# Reading a nanobody interface on a Kitasatospora DUF4240 protein

The target is a DUF4240 domain-containing protein from an unclassified Kitasatospora, possibly one domain of a longer chain. Its binding site combines helices and loops, with many acidic side chains among aromatic and aliphatic ones.

Target sequence: MTDVLAELPLERILDYDERFHAVHESVYRWDVWAASYLIGGWFSDDGFIDFRAGLISLGREWFERVAAAPDSLADHPLVDSSGSVDDLEEALLQEDANYAALGAYARVTGVKDSYYDAQEARAASRPKREDIEPDMGEKWDFEDDGEMRRRLPRLAALCLEKDDDDEEGDED

The binder is a 115-residue nanobody, starting from: EVQLVESGGGLVQTGDSLRLSCAASGSAVRYYSLAWFRQAPGKQRELVARVSDDGITEYADFAKVRFTISRDTAKQTVYLQMSSLRPEDTAVYYCAVLRRRGDYWGQGTQVTVSS

Computed backbone of the complex, before any changes:
């Protein structure tokens, strides 16, 4: 992505960056975070930042499916025939995607920190209503496997250990 | 897939120091806790130390004073600095990536402490 963006005029790089952050913020929700927790066990802000960049990197169709219903990640082609989510996890941890516009902007200008000044200047030129806290939806205890099975049943079936009496305990 | 390669084991004498290293592959590793375990002959594998992705450490009681765990996120490497080694520290030392969905383990490196 950085290489593609670096071919663009500086204003287009910042247009991309603004859309990326808006889309990234649109999935800043507890149900999406719960999916991150099931797949990778990440409850940290940094882990969730990278996970949401990973969702964007899956492409528009998959992003929209997951944004509407995070449990739909269980259907992703990167879930292998044994039910392993390891390849999906690898694809979703996209730290570098968060910095694509920063990297492209610095490359084009030749000035390491020019991106931050430009971003701040663009933000200051808009009417300010963006102090509103995001609506994250309902929070629950991610350590509660019963809640996870109820709320994200398909991902939980792939990611949680089965009960000790694992005869027909899975309710799928 | 995560792969773990330990190094730094060997034969040392009582009172010596030794540094174990473990190189981890895979981009997901930076988000997990890394740990050292050990297993002496005829005993159960036991935690030595662990370090979270944000640098928080936990030690077994026998390790608290003599051992230090650290990680280098840029190199995806975890270290165990062992000092004042004793014969009872003789074991195979295993590197691990701790995950909710199941841990990854290295092959282990032998540490032998002679009297």

Numbering runs sequentially along each chain, without an antibody scheme. All structures and binding effects here are computed, with no experimental measurements. Each variant is compared with the template, the best design up to that point.

## R99->K and R100->H

Q: In the binder's CDR3, R99 forms salt bridges with target D86 and E89, while R100 lies against target Y37 and pairs with E143 and D145. What happens with R99->K and R100->H?

A: The calculation strongly disfavors the pair and finds no reliable binding mode. Lysine is shorter than arginine and histidine is mostly neutral, so charge pairing may suffer, but the replacements cannot be judged separately.

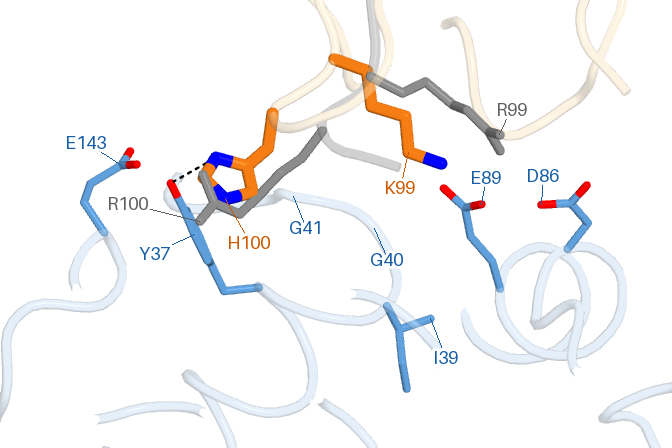
R99->K and R100->H near target Y37, D86, E89 and E143, with old side chains gray, new ones orange and target residues blue. Here and below, any dashes link polar atoms that lie close in one sampled model; the description keeps to bonds found in a majority of the models.

## R100->N and R101->N

Q: Binder R101 hydrogen-bonds to the target's I39 backbone, touches I39, V85 and C159, and pairs with D86 and E89. How does R101->N fare alongside R100->N?

A: Computed binding goes down sharply, and the placement is again uncertain. Removing neighboring positive charges from an acidic site is a plausible cause.

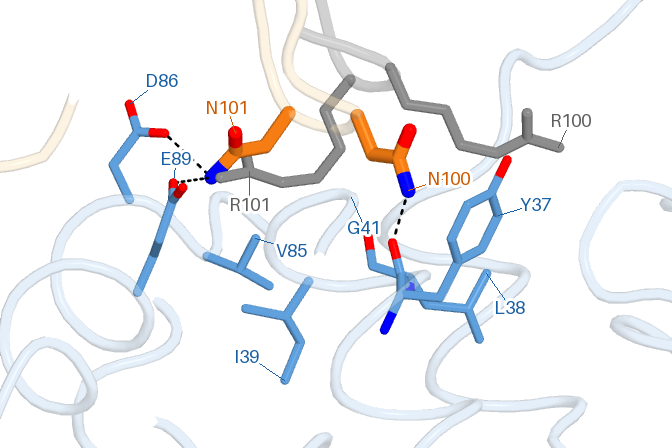
R100->N and R101->N near target Y37, I39, D86 and E89.

## R101->P

Q: What if R101->P alone replaces the arginine that reaches target I39, D86 and E89?

A: This is a far poorer predicted binder, with no dependable pose. Proline lacks both the charge and a backbone NH, and may also distort the loop.

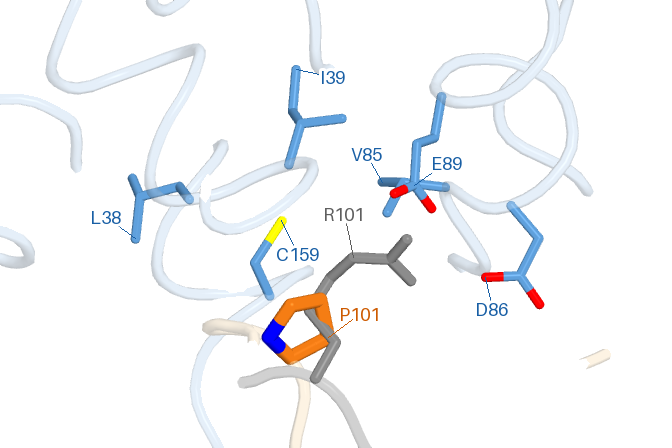
R101->P beside target I39, V85, D86 and E89.

## A28->L

Q: In CDR1, binder A28 rests against target E89. What does A28->L do?

A: The variant is predicted to bind more tightly and becomes the template. Leucine reaches target E89, E90 and L93, probably burying more nonpolar surface. Binder D53 gains a hydrogen bond to target S44, although binder Y32 loses target G40 and binder R99 loses its pairing with E89.

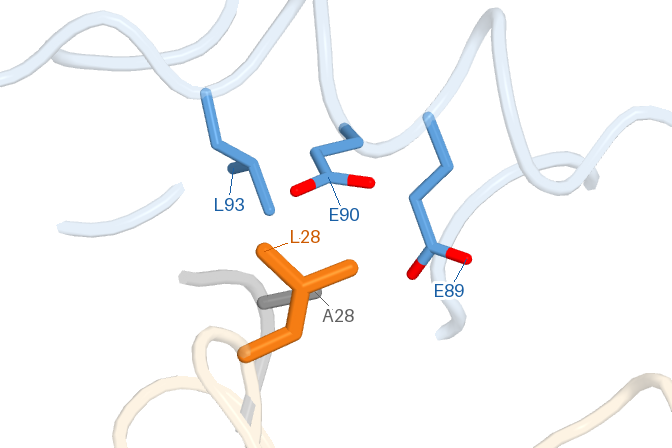
A28->L beside target E89, E90 and L93.

## S27->R and S52->N

Q: Binder S27 now only grazes target E90, and S52 in CDR2 has no lasting contact. What follows from S27->R with S52->N?

A: The calculation favors the pair, and both carry forward. R27 forms a salt bridge with target E90 and hydrogen-bonds to the backbone of E90 and L93. N52 makes no persistent contact, so arginine is the likelier contributor, though this variant cannot separate them.

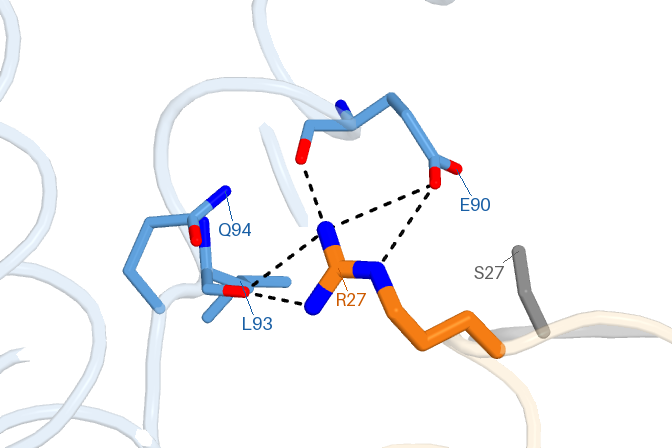
S27->R near target E90, L93 and Q94.

## Y32->L

Q: Binder Y32 sits against target W42 and hydrogen-bonds to E89. How does Y32->L compare?

A: Computed binding goes down. Leucine only brushes target G40 and W42, and binder L28 loses contact with target E90. Tyrosine's ring and hydroxyl seem to suit this partly aromatic, partly acidic spot.

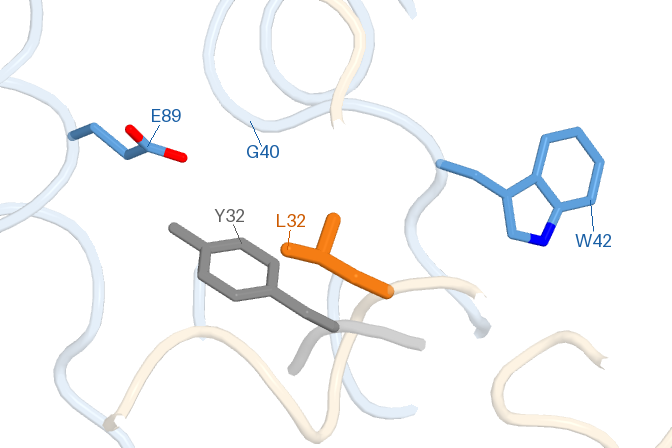
Y32->L near target G40, W42 and E89.

## L28->E and Y31->V

Q: Binder L28 covers target E89, E90 and L93, while Y31 touches target W42, G47, D50 and L93 and hydrogen-bonds to D50. What about L28->E with Y31->V?

A: The variant is predicted to bind much more weakly. E28 puts a negative charge near target E95, V31 keeps the other contacts but loses target D50, and binder R27 gives up its backbone hydrogen bonds. Repulsion and lost contacts could both contribute.

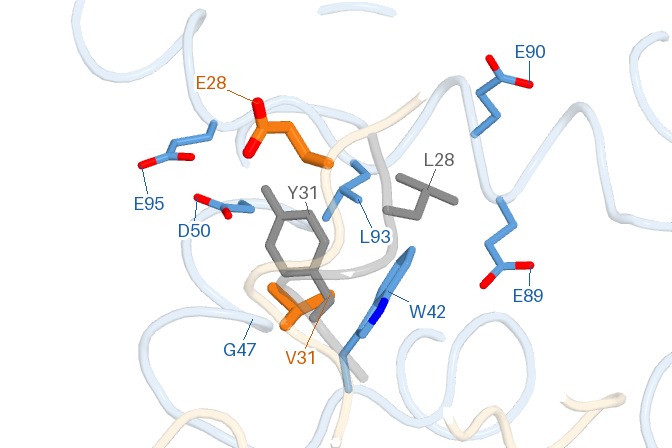
L28->E and Y31->V near target W42, D50, L93 and E95.

## L28->K

Q: L28->K places a positive charge where leucine meets target E89, E90 and L93. What is the result?

A: It is strongly disfavored by the calculation. Lysine finds no stable partner, and binder R27 again loses its backbone hydrogen bonds. Despite the acids nearby, this position appears to need nonpolar packing, which may also steady R27.

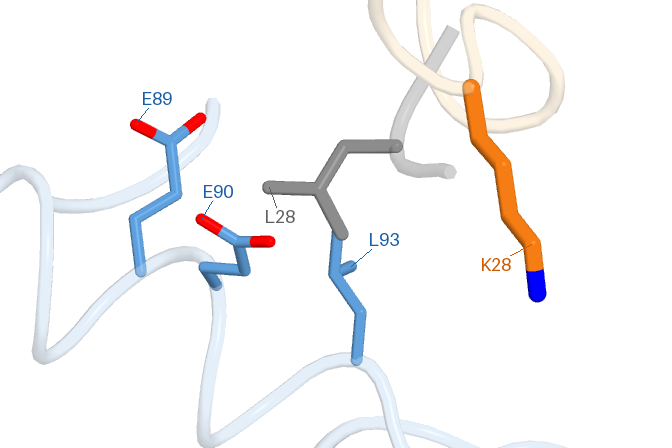
L28->K beside target E89, E90 and L93.

## R27->G

Q: Binder R27 engages target E90 and the L93 backbone. What does R27->G change?

A: The result is a poorer predicted binder. Glycine makes no lasting contact, which supports the idea that arginine contributed to the earlier gain.

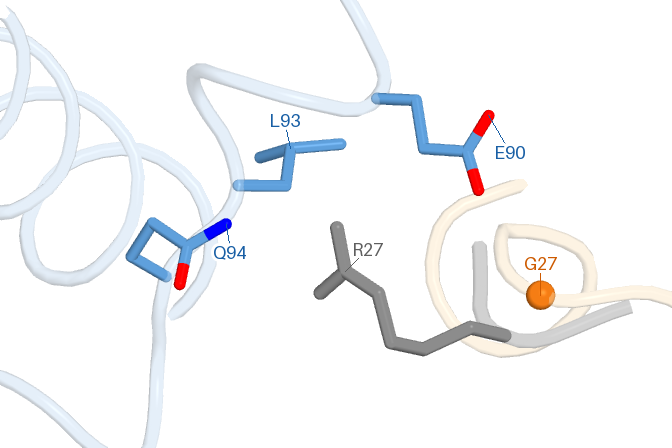
R27->G near target E90, L93 and Q94.

## R30->N

Q: Binder R30 forms a salt bridge with target E95. Where does R30->N lead?

A: Predicted binding weakens. Asparagine has no regular contact with the target, presumably because it is too short and lacks the charge.

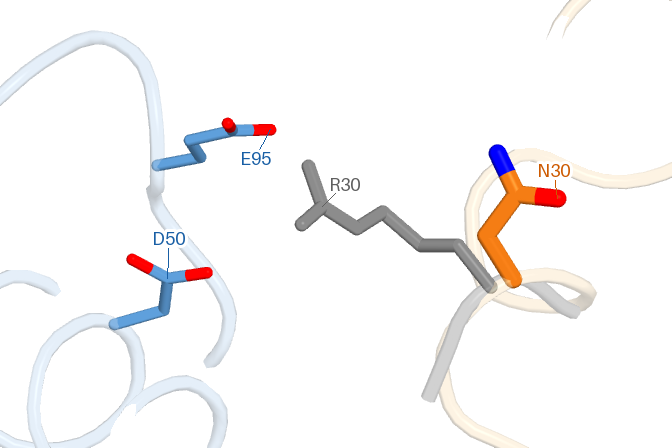
R30->N near target D50 and E95.

## R101->S

Q: In the current template, binder R101 contacts target V85, C159, D86, E89 and the I39 backbone. How does R101->S do?

A: The calculation disfavors it. Serine keeps the hydrogen bond to I39 but loses the packing and salt bridges, suggesting that arginine's reach and charge matter.

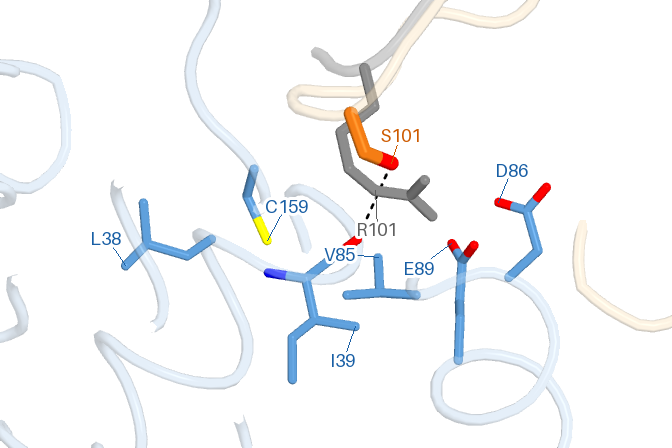
R101->S beside target I39, V85, D86, E89 and C159.

## D54->F

Q: Binder D54, in CDR2, lies close to the like-charged target D46. What is the effect of D54->F?

A: The variant is predicted to bind more weakly. Phenylalanine removes the like-charge pairing and settles against target S44, so the contacts do not explain the decline.

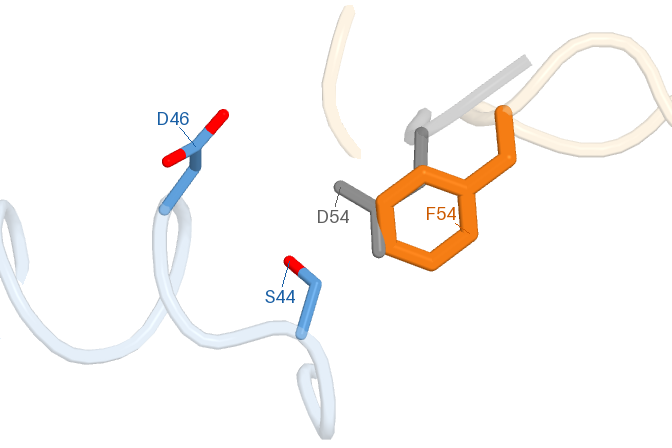
D54->F near target S44 and D46.

## L98->W, R100->V and D103->S

Q: Binder L98 and D103 have no consistent target contacts, while R100 meets target Y37, E143 and D145. What comes of L98->W, R100->V and D103->S together?

A: Computed binding goes up, and all three enter the template. The pose shifts: W98 lies against target Y37, V100 touches target Y37, L38 and L160, and S103 stays out of contact. Binder R50 now pairs with target E143, though binder E58 also approaches that acid. Added hydrophobic packing may outweigh the lost R100 salt bridges, but no single replacement can be credited.

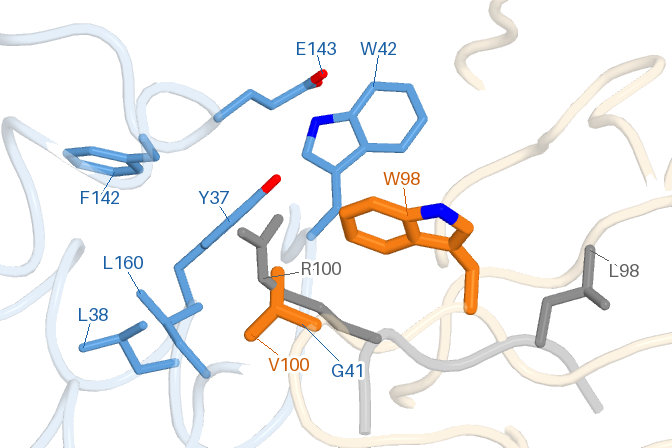
L98->W and R100->V near target Y37, L38, E143 and L160.

## V100->M

Q: With binder V100 against target Y37, L38 and L160, what does V100->M bring?

A: It gives a better predicted binder and is kept. Methionine holds on to target Y37 and L160 and trades L38 for E143. Binder W98 also reaches E143, and binder E58 no longer crowds it, while binder L28 loses target L93. A longer, flexible nonpolar chain probably fits this patch better.

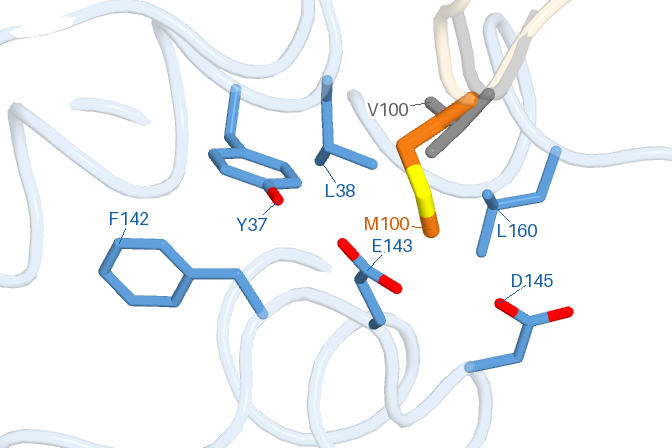
V100->M near target Y37, L38, E143 and L160.

## Y32->M and R101->Y

Q: Binder Y32 touches and hydrogen-bonds to target E89, which R101 also engages along with I39, V85, D86 and C159. How do Y32->M and R101->Y fare?

A: Computed binding falls steeply, and the nanobody adopts a different pose. M32 skims target Y28, D45, I132 and E133, while Y101 lies against target H21 and Y115. Losing the grip around E89 may release the original site.

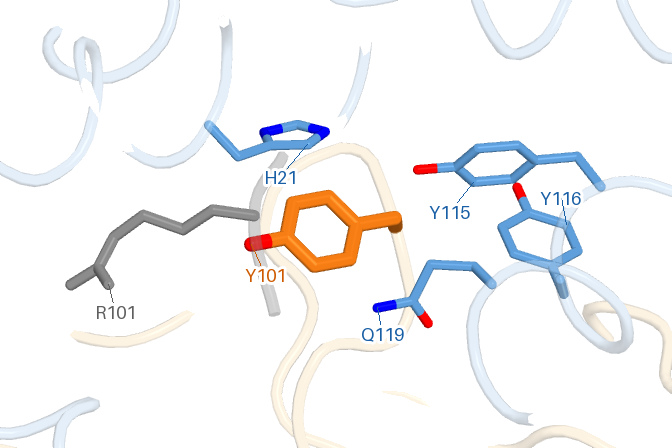
R101->Y near target H21, Y115, Y116 and Q119, with the old binder laid onto the new pose.

## The final design

The best design overall is the V100->M variant, a far better predicted binder than the start, with a confidently modelled interface. It carries S27->R, A28->L, S52->N, L98->W, R100->M and D103->S.

Final sequence: EVQLVESGGGLVQTGDSLRLSCAASGRLVRYYSLAWFRQAPGKQRELVARVNDDGITEYADFAKVRFTISRDTAKQTVYLQMSSLRPEDTAVYYCAVWRMRGSYWGQGTQVTVSS

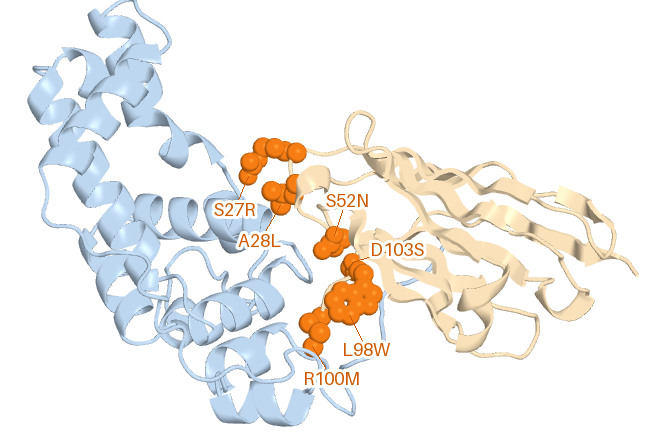
The final complex, with the target pale blue, the binder pale orange and side chains that differ from the start as orange spheres.

## What this target wants from a binder

The predictions favor arginine at binder positions 27, 30 and 101, facing target E90, E95 and the D86/E89 pair, respectively. Binder R99 also pairs with D86 and E89, though it is never replaced alone. Tyrosine is favored at binder 32, hydrogen-bonding to target E89, and binder Y31 does the same with target D50, with less direct evidence of its value.

Nonpolar packing is favored too: leucine at binder 28 against target E89 and E90, and methionine at 100 against target Y37 and L160. Beside it, binder W98 meets target Y37 and W42, and CDR2 gathers around target W42 and S44.

The calculations argue against either charge at binder 28, most clearly lysine, and against giving up R27, R30, R101 or Y32. They also disfavor phenylalanine at binder 54, even though it removes an apparent repulsion. On this acidic surface, positive charge seems to help where it reaches a specific partner, with nonpolar side chains filling the spaces between.